# Editing a minibinder against a DUF2249 domain-containing protein

The target is a DUF2249 domain-containing protein from Wolinella succinogenes.

Target sequence: MIERRIDVSELHHPEPFEIMIQAIGELKEGEYIRMIHRLEPLPLYEVLHRQGFIHATLPLKGGGYHILIAHAKDQESLDQLSS

Starting binder sequence: SKEQIKRLLKILDDIERSANNAVKKGMITLETGKEFLAEVAELRGALEELAKQEDVDKDALANLEARVQKSDQLLYKALAAYVLKEKAKKILNQ

The predicted pose of the binder on its target:
Amino acid sequence: MIERRIDVSELHHPEPFEIMIQAIGELKEGEYIRMIHRLEPLPLYEVLHRQGFIHATLPLKGGGYHILIAHAKDQESLDQLSS
Amino acid sequence: SKEQIKRLLKILDDIERSANNAVKKGMITLETGKEFLAEVAELRGALEELAKQEDVDKDALANLEARVQKSDQLLYKALAAYVLKEKAKKILNQ
Repeated sequence: MIERRIDVSELHHPEPFEIMIQAIGELKEGEYIRMIHRLEPLPLYEVLHRQGFIHATLPLKGGGYHILIAHAKDQESLDQLSS
Repeated sequence: SKEQIKRLLKILDDIERSANNAVKKGMITLETGKEFLAEVAELRGALEELAKQEDVDKDALANLEARVQKSDQLLYKALAAYVLKEKAKKILNQ
């Protein structure tokens, strides 16, 4: 799968949320987003579920998160990346 | 531990900036903004006191970290709700 890396860790609320809403709308099958953030973006998860996307949340050593986001059709590929 | 306190203080600075800006833009009320700012001020003071200890109380630091993270998440939730109401509904339902 092709990775789109989006680092919002230095941005202030609500910019991370706004950027991710736009990025999800542009995401294609066979691509996934790696979102880098200091907190788990809980409100974003509800949006993902409603719009046919899936995510995998990977806590980082020392704090922060990587959140992998893909179309639900790419579930198996995303599971392999997050294992 | 001192590096963790510095990181938490930076997060508090970001919360303060975001809350002030959100009030200015009408995304949250002045009263709600004051609540965030009061919590930030209390947490900043407590972290600064903890930083003076030679051996930082790890339980106190963990407790303060949890409070900082909760405040950060609450502000994120409030501003995301505003964005969804004003903009993201059109994007989500297309």

All structures and binding effects described here are inferred by computation rather than measured.

## I to L at position 11, Q to V at 73, Y to F at 76, A to Y at 80

These edits are predicted to be strongly unfavorable for binding compared with the starting design, and yield no reliable bound structure. Binder Y76 originally lies against target H13, F17, L39, P41 and P43, with A80 nearby against target F17 and P43. Tyrosine at 80 may crowd this patch, though the other edits could also be responsible.

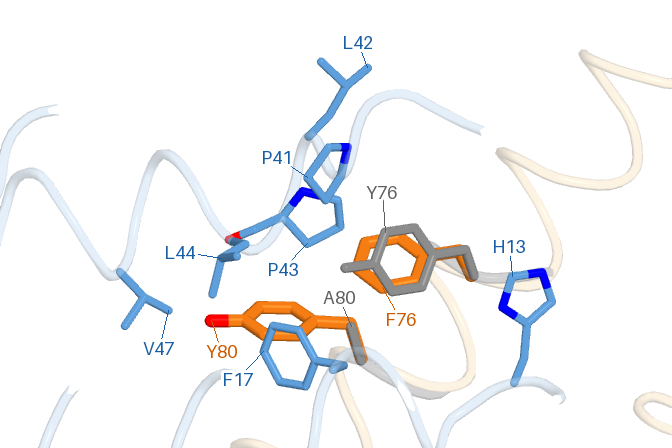
Y to F at 76 and A to Y at 80, overlaid on the earlier pose near target F17 and P43, with old side chains gray, new ones orange and target residues blue. Each close-up shows one of several predicted models, with close polar atoms joined by dashes; the text counts only contacts that most of the models share.

## R to F at position 17

This variant is a stronger predicted binder than the starting design and becomes the best design so far. On the binder's first helix, R17 both hydrogen-bonds to target H12 and rests against it. Phenylalanine keeps only the packing, which suggests that a flat aromatic face suits the histidine ring well enough to outweigh the lost bond.

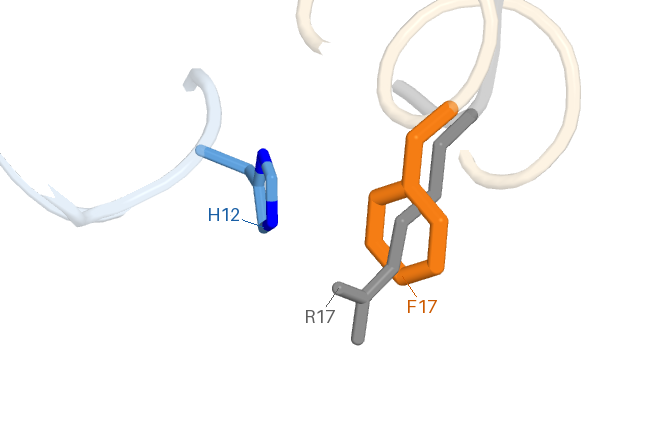
R to F at 17, beside target H12.

## R to I at position 7, K to R at 10, Q to N at 73

Per the model, these edits probably impair recognition of the target severely, leaving the binder's placement uncertain. Binder R7 hydrogen-bonds to the backbone of target G62, which isoleucine's side chain cannot do. Asparagine may also be too short to replace Q73, which reaches the backbone of target E40.

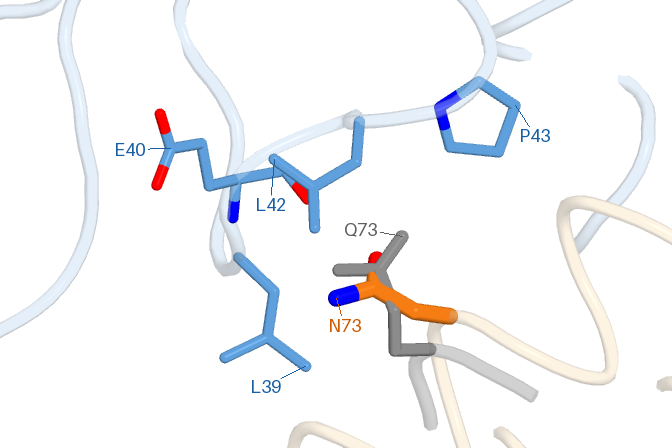
Q to N at 73, near target L39, E40 and L42.

## I to M at position 11, M to F at 27, D to T at 72

This variant is likely to bind far less avidly than the best design so far, and no dependable complex emerges. Binder D72, on the third helix, forms a salt bridge with target R38 and a hydrogen bond with H13. Threonine removes that charge, while the other edits alter side chains touching target R38 and P14, so the cause is unresolved.

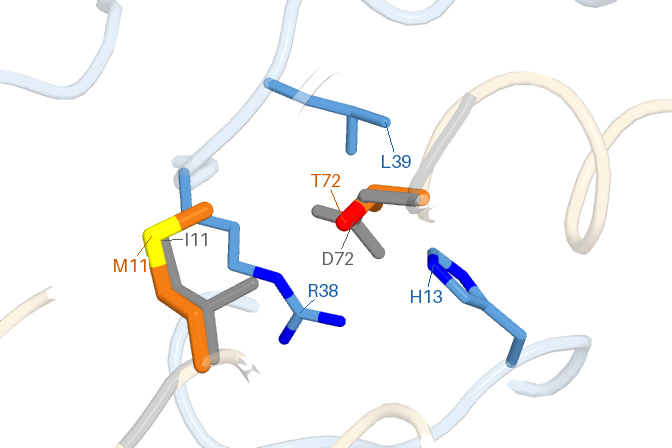
D to T at 72 and I to M at 11, overlaid on the earlier pose near target H13, R38 and L39.

## D to N at position 14, D to Q at 72, K to Q at 77, K to E at 87

Together these edits are computed to be highly unfavorable for binding, with no settled binding orientation. Binder D14 and D72 both pair with target R38. Their amide replacements can hydrogen-bond but may leave the arginine's charge uncompensated.

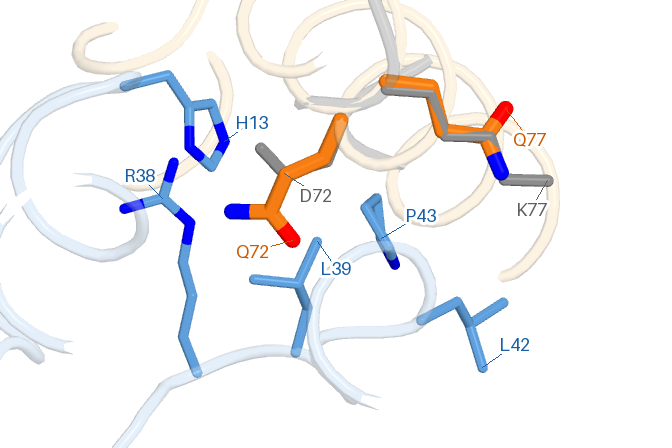
D to Q at 72 and K to Q at 77, overlaid on the earlier pose near target R38, L42 and P43.

## K to V at position 10, D to K at 14, D to S at 72, K to W at 77

This variant is predicted to be a much weaker binder than the best design so far and cannot be placed reliably. Both salt bridges to target R38 are removed, and lysine at 14 could repel it. Valine cannot keep binder K10's pairing with target E10, and tryptophan adds bulk beside target L42 and P43.

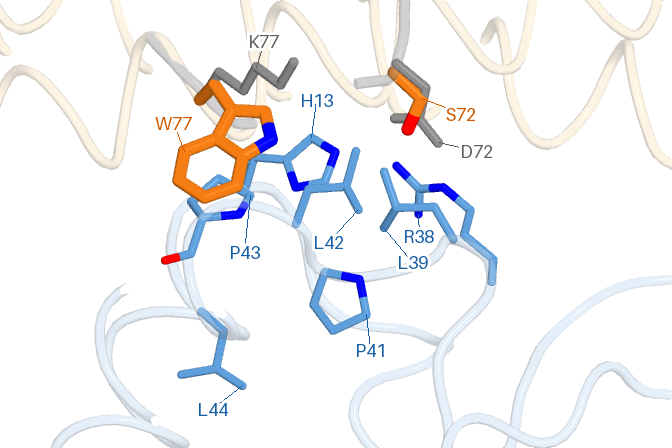
K to W at 77 and D to S at 72, overlaid on the earlier pose near target R38, L42 and P43.

## E to K at position 48, A to E at 60, Q to K at 73

Per the model, these edits probably impair recognition of the target. Binder positions 48 and 60 make no lasting contact before or after. Lysine at 73 still touches target L39 but loses glutamine's packing on L42 and its bond to the E40 backbone, while binder K77 also leaves L42. These losses plausibly explain the decline.

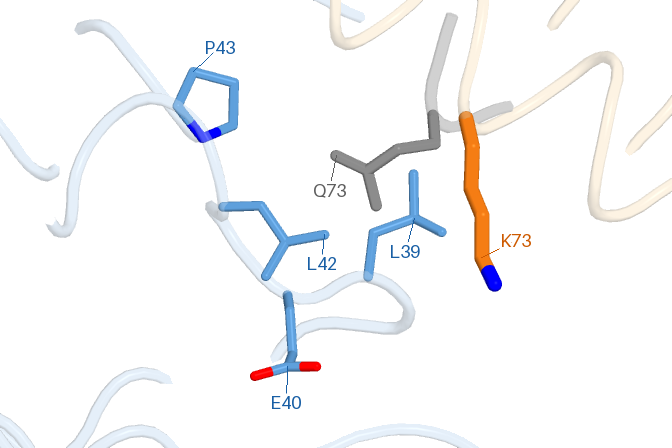
Q to K at 73, near target L39, E40 and L42.

## R to K at position 7, F to V at 17, L to R at 84

This variant is likely to bind much less avidly than the best design so far, and its position on the target is unclear. Binder L84 sits against target F17 and V47, a nonpolar surface probably ill suited to arginine. The binder also gives up its aromatic ring beside target H12.

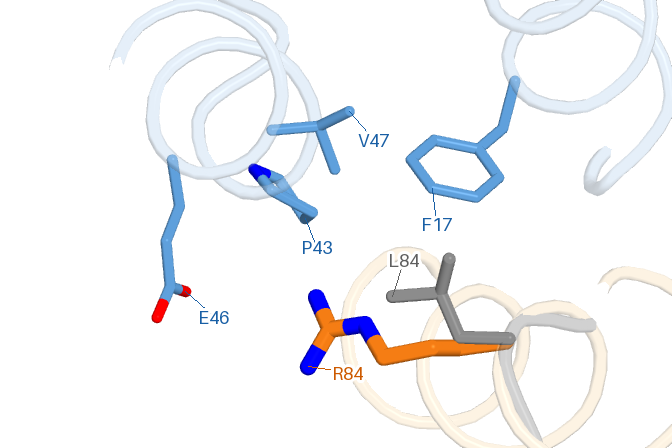
L to R at 84, overlaid on the earlier pose near target F17 and V47.

## I to T at position 11, D to S at 14, A to I at 78

These edits are predicted to be favorable for binding, and all are carried forward. Serine at 14 replaces a salt bridge to target R38 with hydrogen bonds to H12 and R38, so a charge here appears dispensable. Threonine at 11 only grazes R38, where isoleucine packed, and position 78 makes no persistent contact. The gain comes despite losing binder K10's bridge to target E10 and L75's contact with H13, and no single edit can be credited.

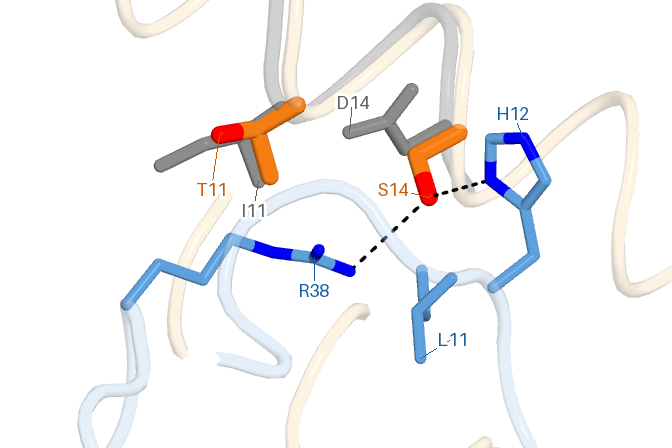
D to S at 14 and I to T at 11, near target H12 and R38.

## D to H at position 72

This variant is a far weaker predicted binder than the best design so far, with no trustworthy complex. The single edit isolates binder D72, which bonds to target H13 and R38 and touches L39. Histidine is bulkier and lacks the negative charge, suggesting that this site needs a compact acid.

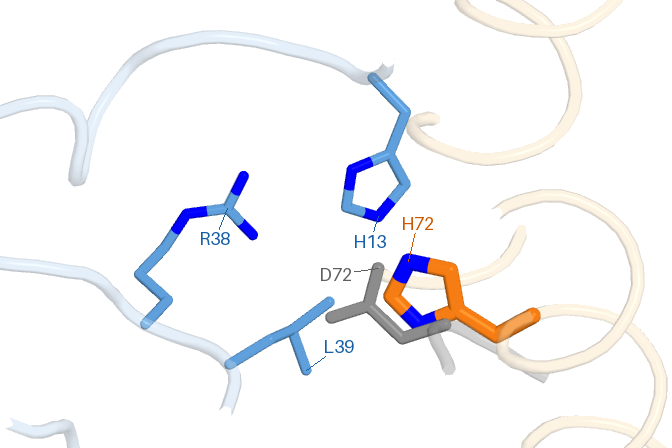
D to H at 72, near target H13, R38 and L39.

## R to E at position 7, S to E at 18, V to Q at 83, L to M at 84

Per the model, these edits probably impair recognition greatly, and the bound arrangement becomes uncertain. Binder S18 hydrogen-bonds to the backbone of target H13, where glutamate may not fit. Glutamine at 83 puts a polar group where valine meets target P14, F17 and E18, and the arginine that reaches target G62 is gone.

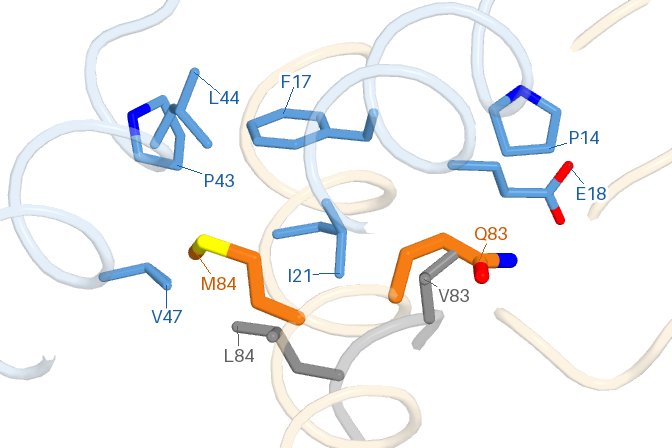
L to M at 84 and V to Q at 83, near target P14, F17 and V47.

## K to H at position 77, L to K at 79, A to S at 80

This variant is likely to bind far less avidly than the best design so far, and no convincing placement is found. Binder L79 covers target H13 and P14, while A80 meets F17 and P43. Making both more polar may spoil this packing, although the edit at 77 could contribute.

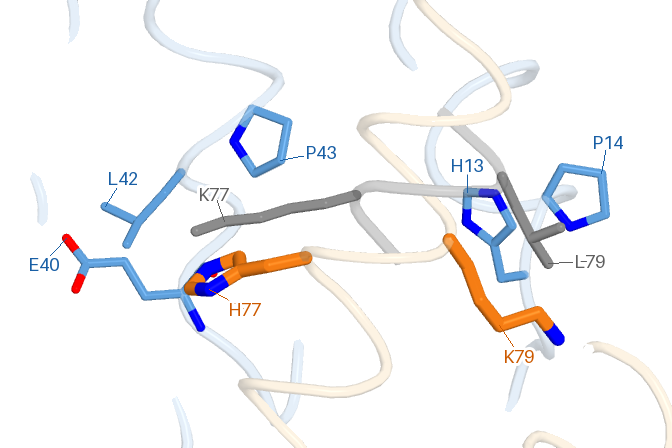
K to H at 77 and L to K at 79, near target H13, P14 and P43.

## S to H at position 14, F to A at 17, M to I at 27, Y to I at 76

These edits are expected to be very unfavorable for binding and give no reliable complex. Isoleucine probably cannot span the broad patch beneath binder Y76. Both edited neighbors of target H12 also change size, and the loop residue touching target P14 becomes branched.

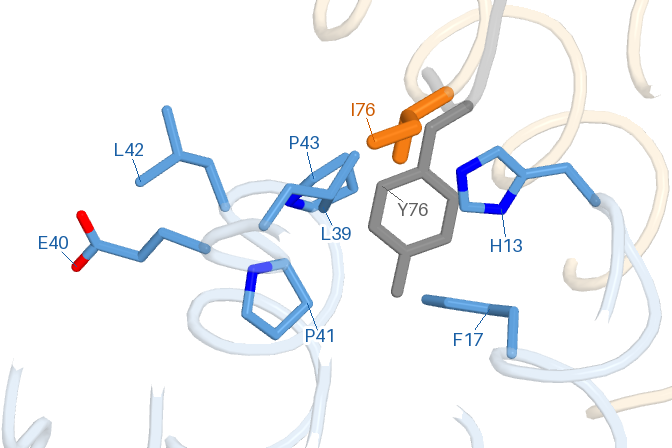
Y to I at 76, near target H13, F17, L39 and P43.

## F to E at position 17, A to V at 60, L to A at 79, K to M at 87

This variant is a weaker predicted binder than the best design so far. The new residues at 17, 79 and 87 keep their target partners (H12; H13 and P14; and I21), though glutamate and alanine offer less nonpolar surface. Binder S14 loses its bond to target H12, Q73 leaves L39 and K77 leaves L42, suggesting a looser fit overall.

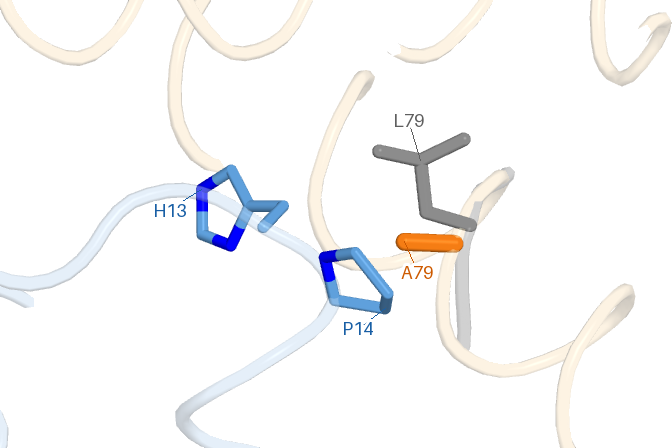
L to A at 79, near target H13 and P14.

## Q to K at position 4, E to M at 65, S to V at 71, I to K at 91

Per the model, these edits probably enhance recognition of the target, and all are kept. None of these binder positions touches the target consistently before or after, and binder K77 loses contact with target L42 and P43. The contacts do not explain the gain.

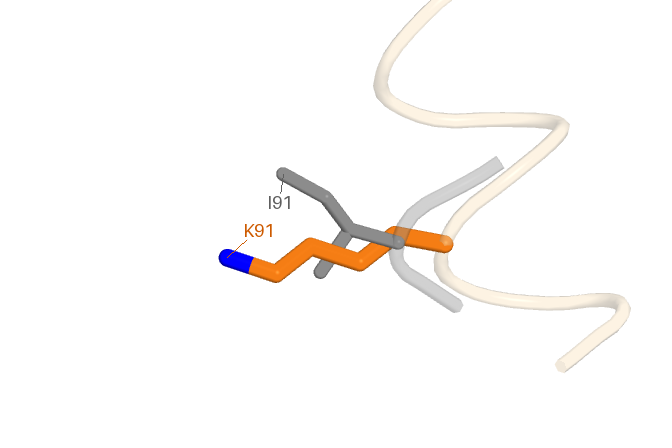
I to K at 91, with no target residue close enough to draw.

## A to G at position 51

This variant is likely to bind about as well as the best design so far and is not adopted. Position 51, on the binder's second helix, makes no stable target contact with either residue, consistent with the lack of effect.

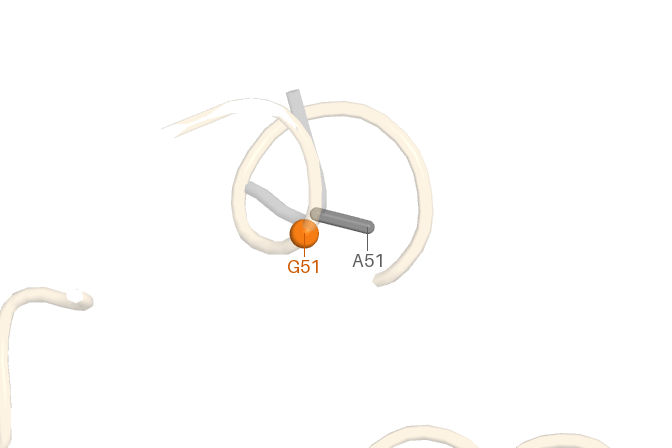
A to G at 51, with no target residue close enough to draw.

## The final design and what the target favors

The best design overall combines the edit to F at 17, the set at 11, 14 and 78, and the set at 4, 65, 71 and 91. It is predicted to bind far better than the start, with a confidently modelled interface.

Final sequence: SKEKIKRLLKTLDSIEFSANNAVKKGMITLETGKEFLAEVAELRGALEELAKQEDVDKDALANLMARVQKVDQLLYKILAAYVLKEKAKKKLNQ

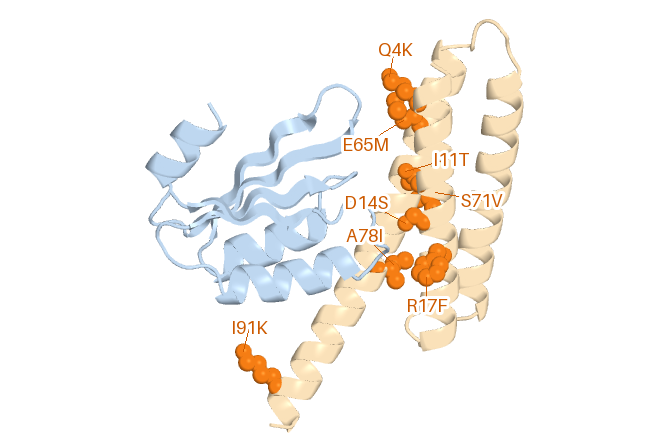
The final complex, with the target pale blue, the binder pale orange and side chains that differ from the start as orange spheres.

The clearest preferences in the predictions are aspartate at binder position 72, between target H13 and R38, and phenylalanine at 17, against target H12. Evidence elsewhere comes from combined edits and is less certain. It favors small hydroxyl side chains at 14 and 18 beside target H12 and H13, arginine at 7 for the G62 backbone, and glutamine at 73 for the E40 backbone.

Along the binder's third helix, the predictions favor keeping Y76, L79, A80, V83 and L84 over the largely nonpolar surface around target P14, F17, P43 and V47. They argue against adding charge to that face, enlarging A80 or replacing D72, since every variant that does so is predicted to bind far worse.